The target was an anti-sigma factor antagonist from Streptosporangiaceae.

Target sequence: MLEKTPLRTEVQSTAEGTVRLVLTGDLDYDTAAELFTLAQELFSADLRLLELDLSGLDFVDSSGVAALINVYNTARARNSAMRIIALTPYLRHLFKVTALDQVFELPPA

Starting minibinder sequence: SSSSSSEDSKERIRDMLRLQAEIFDDLLELFEMIENGDDDPERRRRIKERILEKFDELMRRFPDKQEYFSVFEQLIEKLQ

In silico complex, binder last:
Amino acid sequence: MLEKTPLRTEVQSTAEGTVRLVLTGDLDYDTAAELFTLAQELFSADLRLLELDLSGLDFVDSSGVAALINVYNTARARNSAMRIIALTPYLRHLFKVTALDQVFELPPA
Amino acid sequence: SSSSSSEDSKERIRDMLRLQAEIFDDLLELFEMIENGDDDPERRRRIKERILEKFDELMRRFPDKQEYFSVFEQLIEKLQ
Repeated sequence: MLEKTPLRTEVQSTAEGTVRLVLTGDLDYDTAAELFTLAQELFSADLRLLELDLSGLDFVDSSGVAALINVYNTARARNSAMRIIALTPYLRHLFKVTALDQVFELPPA
Repeated sequence: SSSSSSEDSKERIRDMLRLQAEIFDDLLELFEMIENGDDDPERRRRIKERILEKFDELMRRFPDKQEYFSVFEQLIEKLQ
């Protein structure tokens, strides 16, 4: 039996103007808009830095990547920043193959 | 205008993300072909044409969000 893991989002205030968003489960067709909408809400509240912990993601498809790209662009539009503070090896490889490692701030390997 | 609520429509956001996902899928296929050394220039050209057509559609359907598409522009430029 296959059980689909939903997306869980945990918001942590780590410093003034900084929020850490911890993602676990699946970031895909069904959940990507949820991430996008949450990020829009966070940045509307004078956020300067959004830290993303992606190490708990079990699955990411192209919709999930599109959402991450839009979160990045939302931050830039607000003169703010998005930083990925942790990610899985498979996501790091995906970003390297697609040159997104040149766009996103990735933590040291 | 009918788009006075720039990014608030749920259906509009989902449509934008779906089209961006299609573009990313095509980009991934093309980057993987390049990384693997696949020598099929006709297939590479067809995928690139499909990417450009979808990106034109993205720009046309979401003219109020063009400043947000710079990452796709950067990725497409790397295919030139």

Every structure and outcome here was predicted by computer, and none was confirmed by experiment.

## Step 1: R18K

We begin with R18K, in the binder's first helix, where the arginine had no consistent target contact. Modelled with the target, the variant seemed no different as a binder. The lysine only grazed target Y29, and the starting design remained the running best.

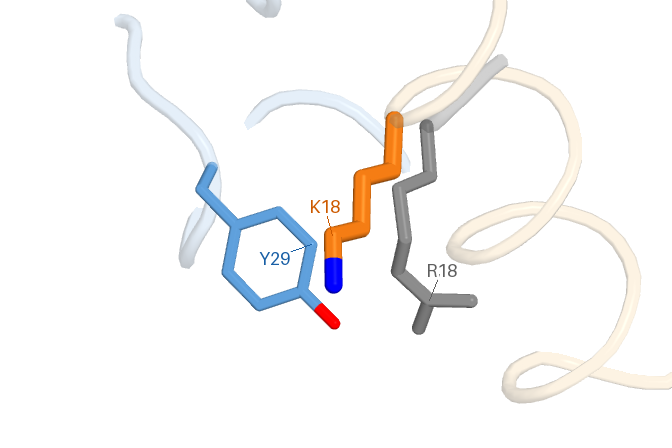
R18K beside target Y29, with the old side chain gray, the new one orange and target residues blue. The close-ups each come from a single predicted structure, whose polar contacts are dashed; the text follows the consensus of the predictions, so the two can differ.

## Step 2: A21T

A turn along that helix, A21T replaced an alanine resting against target S62 and S63. This binder was predicted to bind far more weakly than the running best. Threonine still met both serines, but binder L17 lost its contact with target A66. Probably the branched side chain needed too much room, and alanine stayed.

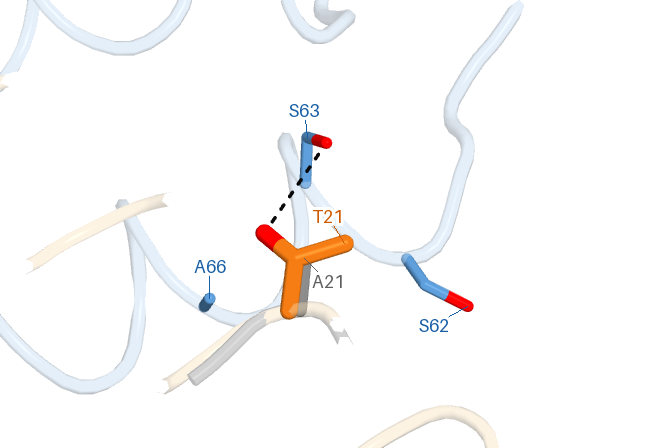
A21T with target S62, S63 and A66.

## Step 3: Q20N

Next door, Q20N shortened a glutamine that hydrogen-bonded to target N70. Following this mutation, the binder was expected to hold far less tightly. Asparagine merely brushed target A66 and N70, its amide apparently falling short of the bond, so it was dropped.

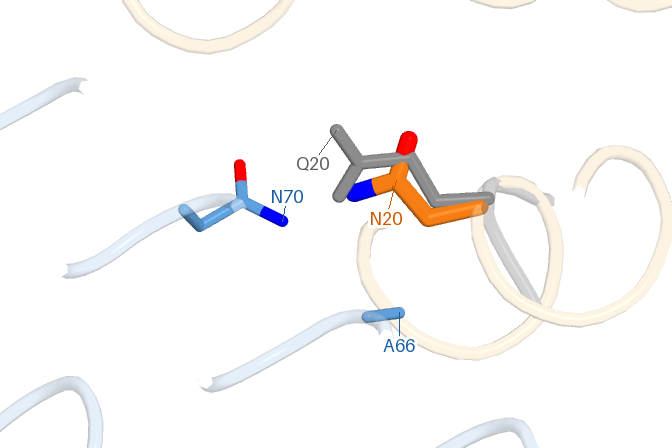
Q20N with target A66 and N70.

## Step 4: V71H

Over on the binder's third helix, V71H replaced a valine nestled among target I69, Y72 and V103. In the prediction, it appeared to impair binding severely. Histidine kept I69 and V103 but lost Y72, and binder L75 came away from target A99. A polar ring likely suited this greasy patch poorly, and valine stayed.

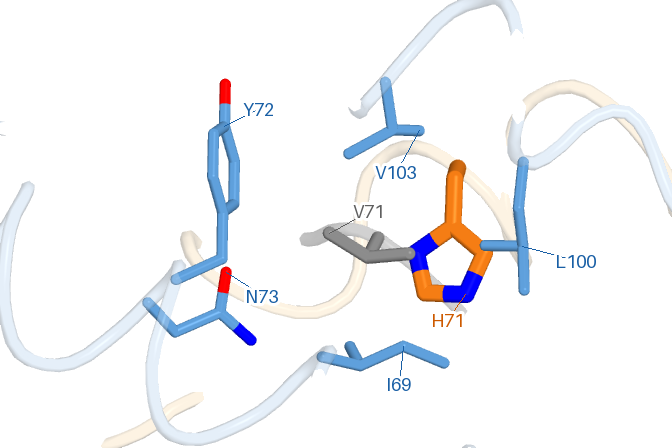
V71H with target I69, Y72 and V103.

## Step 5: Y68K

Y68K changed a third-helix tyrosine that leaned on target N73 and hydrogen-bonded to it through the backbone. The model said this greatly weakened the interface. Lysine kept the backbone bond and added a hydrogen bond to target T74, while binder L17 picked up target N70. Perhaps the lost packing or the new positive charge outweighed those gains. Lysine was set aside.

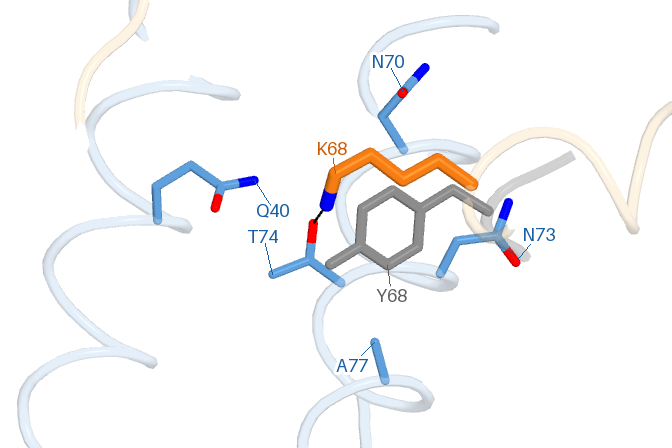
Y68K with target N70, N73 and T74.

## Step 6: Q20M

Q20M brought us back to the glutamine bonded to target N70. The modelled variant was seemingly a much weaker binder. Methionine, which has length but no amide, only skimmed target A66, I69 and N70. Together with Q20N, this suggested that both reach and hydrogen bonding mattered, and glutamine stayed.

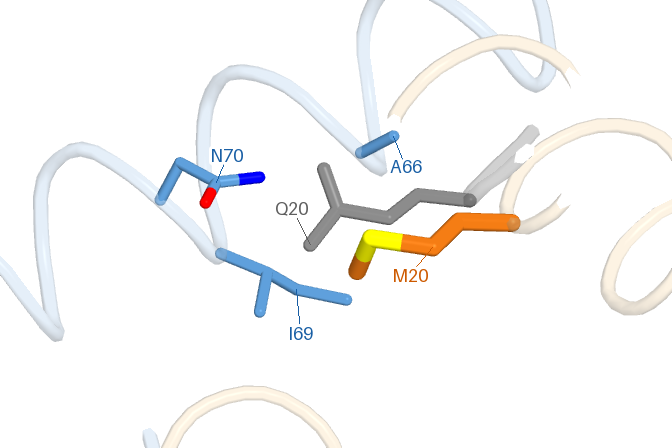
Q20M with target A66, I69 and N70.

## Step 7: L17D+F24K

L17D+F24K changed two first-helix residues. The leucine had lain against target A32, A33, A66 and A67, and the phenylalanine against target S62, V65, T98 and L100. Computed binding was far weaker than for the running best. The binder could not be placed reliably, so there were no new contacts to interpret. Burying charges against largely nonpolar surfaces was the likely trouble, though neither mutation could be blamed alone. Both were discarded.

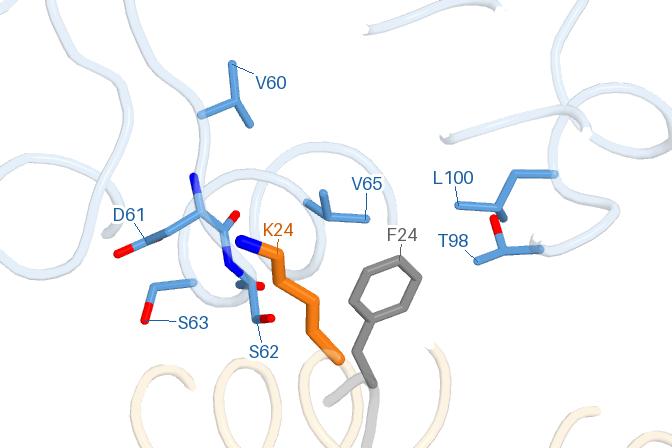
F24K, laid onto the earlier design's pose, with target S62, V65, T98 and L100.

## Step 8: E35R

E35R reversed the charge of a first-helix glutamate that just reached target V97. Following the swap, the binder was predicted to bind less tightly. Arginine actually made fuller contact with V97, so the contacts did not explain the loss. Glutamate stayed.

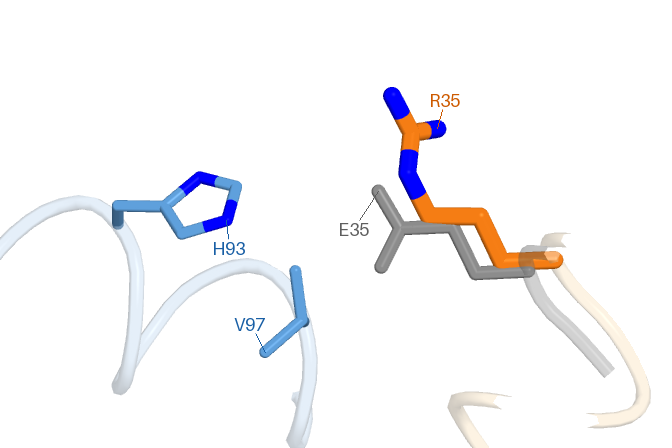
E35R with target H93 and V97.

## Step 9: F69V

F69V shrank a third-helix phenylalanine that lightly touched target N73. It appeared to impair modelled binding and was not kept. Valine made no consistent target contact. Possibly the ring had supported neighbouring binder residues, but that is conjecture.

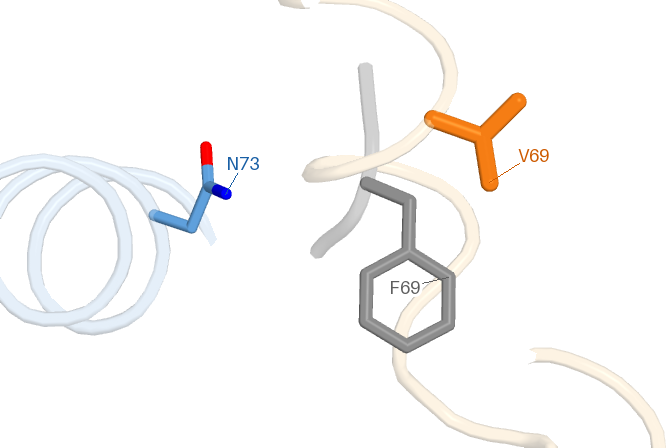
F69V with target N73.

## Step 10: L75I

L75I reshaped a third-helix leucine that sat against target A99 and L100. The model said the interface became much weaker. Isoleucine kept L100 but traded A99 for target T98. Branching next to the backbone may have fitted this helical site badly, and the starting design was still the running best.

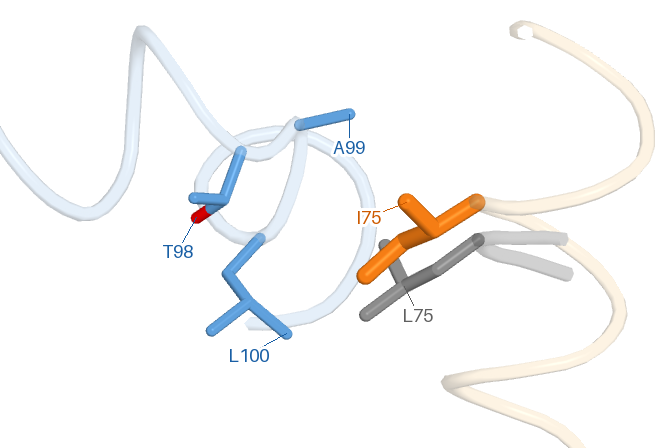
L75I with target T98, A99 and L100.

## Step 11: A21G

A21G removed the methyl group that rested against target S62 and S63. Modelled in the complex, this variant was seemingly a stronger binder, and it became the running best. Glycine made only light contact with target S62, S63 and A66. Recall that threonine went the other way: the helix probably passed so close to the target here that less bulk was better.

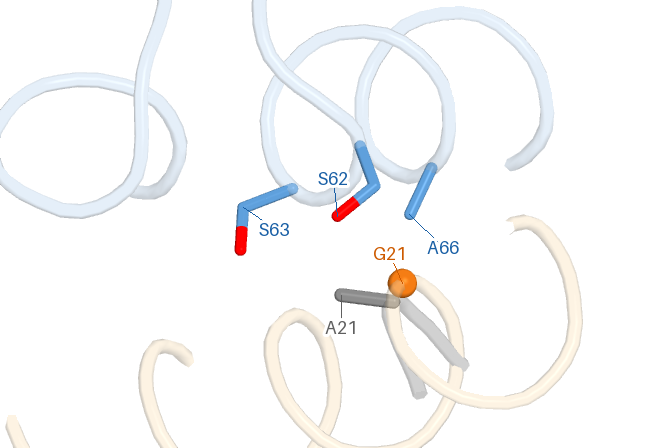
A21G with target S62, S63 and A66.

## Step 12: R18K

R18K came up again, now with G21 in place and the arginine both lying against target Y29 and hydrogen-bonding to it. This binder was computed to bind about as strongly as the running best. Lysine kept the packing without the bond, suggesting that the bond added little. Arginine stayed.

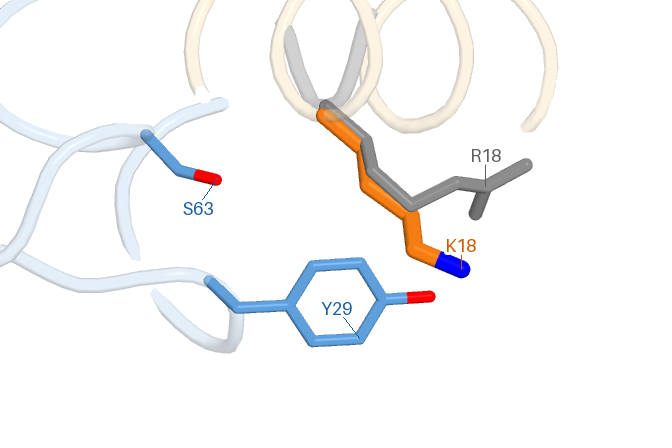
R18K with target Y29 and S63.

## Step 13: Q74W

Q74W replaced a third-helix glutamine that only grazed target V103. Following this mutation, the binder was expected to bind more tightly. Tryptophan spread across target A99, Q102 and V103, although binder L75 loosened from target A99 and L100, and binder K78 lost its hydrogen bond to target Q102. The broad ring presumably covered enough surface to repay those losses, and Q74W joined A21G in the running best.

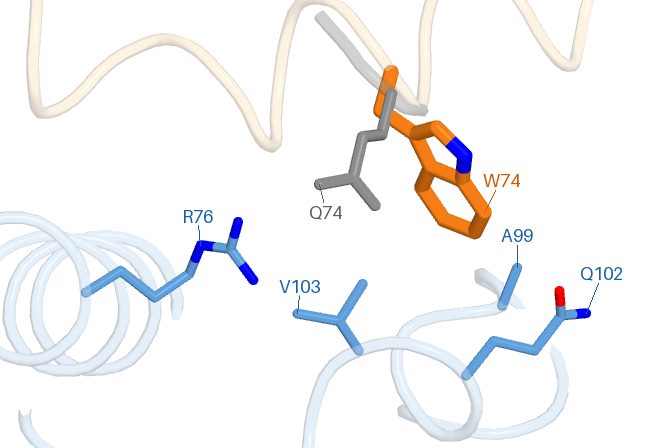
Q74W with target A99, Q102 and V103.

## Step 14: M16G

M16G removed a first-helix side chain that lay against target F36. It appeared to impair predicted binding, and methionine stayed. Glycine had no lasting target contact, so it likely gave up useful hydrophobic packing and may also have loosened the helix.

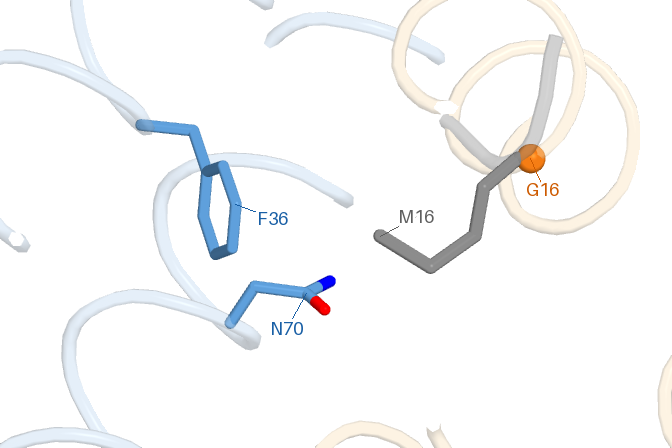
M16G with target F36 and N70.

## Step 15: Y68N

Y68N replaced a tyrosine that by now touched target F36, N70 and T74, hydrogen-bonded to target Q40, and kept its backbone bond to target N73. The model said the interface was about as strong as before. Asparagine retained the backbone bond and hydrogen-bonded to N70 and T74, which perhaps made up for the missing ring. The running best was unchanged.

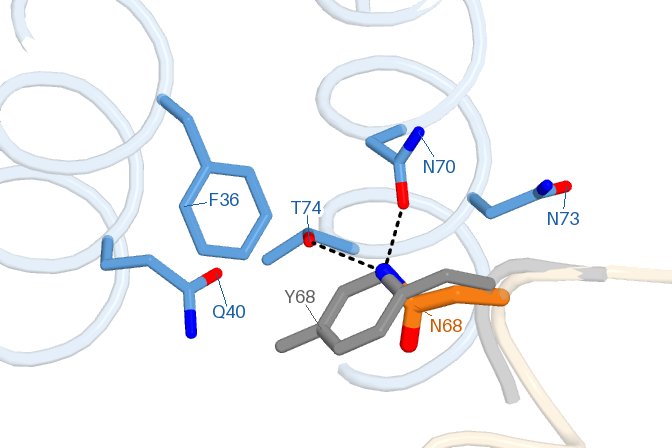
Y68N with target F36, Q40, N70, N73 and T74.

## Step 16: Y68F

Y68F took just the hydroxyl from that tyrosine, the partner of target Q40. The modelled variant seemed no different as a binder and was not adopted. Phenylalanine rested on target N73 and T74 and kept the backbone bond, so the bond to Q40 looked dispensable.

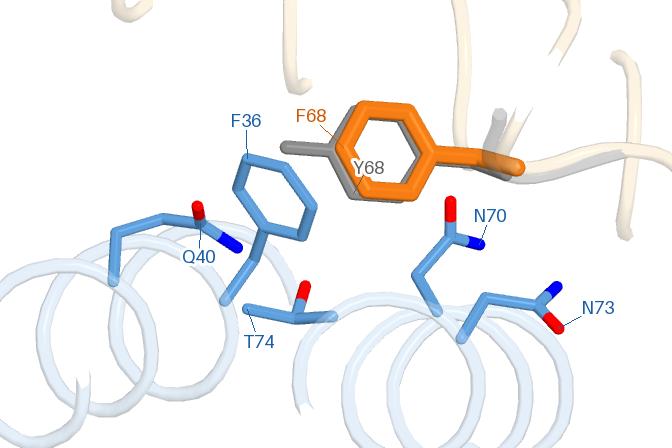
Y68F with target Q40, N73 and T74.

## Step 17: F24N

F24N changed the first-helix ring surrounded by target S62, V65, L94, T98 and L100. Predicted binding was far weaker than for the running best. Asparagine offered only a hydrogen bond to the backbone of S62, and binder W74 lost target A99. Binder Q20, L28 and K78 gained contacts with target A66, V97 and Q102, respectively, but these apparently could not make up for an emptied hydrophobic pocket. Phenylalanine stayed.

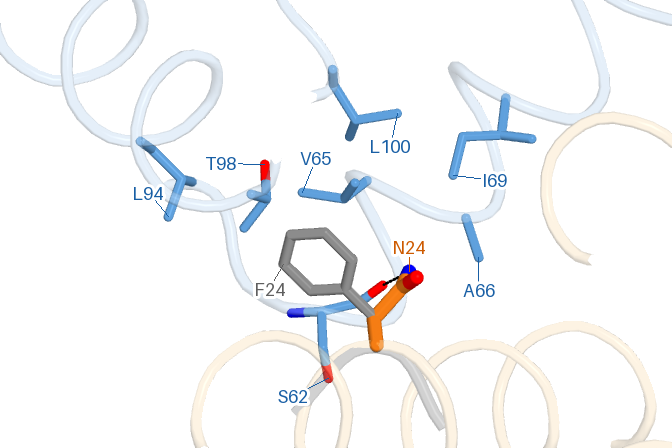
F24N with target S62, V65, L94, T98 and L100.

## Step 18: E67Q

E67Q neutralized a third-helix glutamate at the fringe of target N73 and A77. Afterwards, the binder was expected to hold about as tightly as the running best. Glutamine brushed only N73, so the charge probably mattered little, and the mutation was left behind.

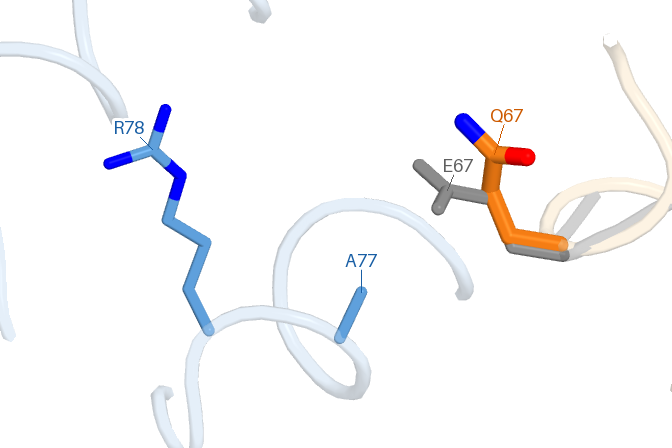
E67Q with target A77 and R78.

## Step 19: Y68L+L75M

Y68L+L75M paired two third-helix mutations. The tyrosine had touched target F36, N70 and T74 and bonded to Q40 and N73, while the leucine now only skimmed target T98, A99 and L100. The pair appeared to improve predicted binding and was carried forward. Binder L68 settled against F36, N70, N73 and T74, keeping the backbone bond, and binder M75 pressed against T98 and L100. Snugger nonpolar packing was a plausible reason, but neither mutation was tested alone.

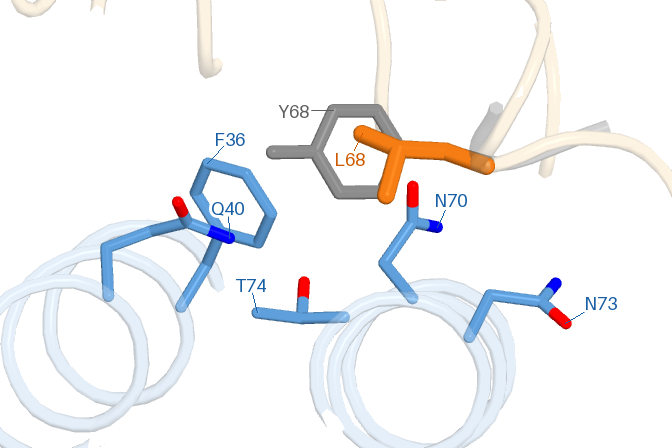
Y68L with target F36, N70, N73 and T74.

## What the predictions favored

The best design overall carried A21G+Y68L+Q74W+L75M. It was predicted to bind far better than the start, with a confidently modelled interface.

Final sequence: SSSSSSEDSKERIRDMLRLQGEIFDDLLELFEMIENGDDDPERRRRIKERILEKFDELMRRFPDKQELFSVFEWMIEKLQ

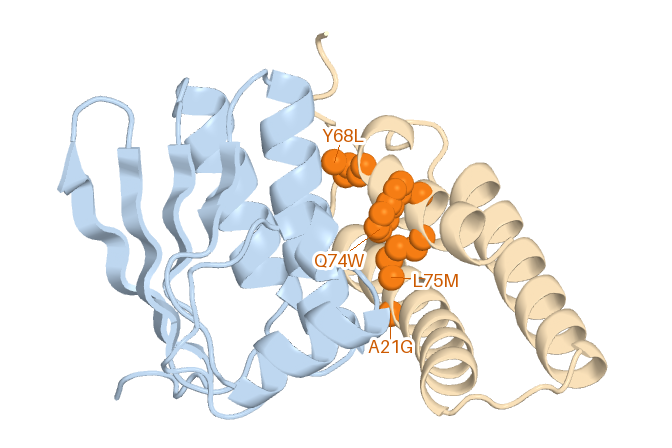
The final complex, with the target pale blue, the binder pale orange and side chains that differ from the start as orange spheres.

So what did this target want? On the binder's first helix, the predictions favored a large hydrophobic ring at 24, facing target V65, L94 and L100, and glutamine at 20, reaching target N70. They preferred glycine at 21, close against target S62 and S63, yet wanted methionine's bulk at 16, against target F36. Binder L17 covered the target's alanine patch, though it was never changed alone. Binder L28 and F31 extended the packing around target T98, and binder D25 bonded to target S62, all three untested.

On the third helix, the predictions favored a compact nonpolar valine at 71 and a broad tryptophan at 74, over target A99, Q102 and V103. Leucine at 68 and methionine at 75 were favored as a pair. Position 68 also accepted tyrosine, phenylalanine or asparagine, always with its backbone bond to target N73.

They argued against threonine at 21, isoleucine at 75, lysine at 68, arginine at 35 and valine at 69. More broadly, they favored preserving the hydrogen bond at 20 and keeping polar or charged side chains out of the hydrophobic sites at 24 and 71.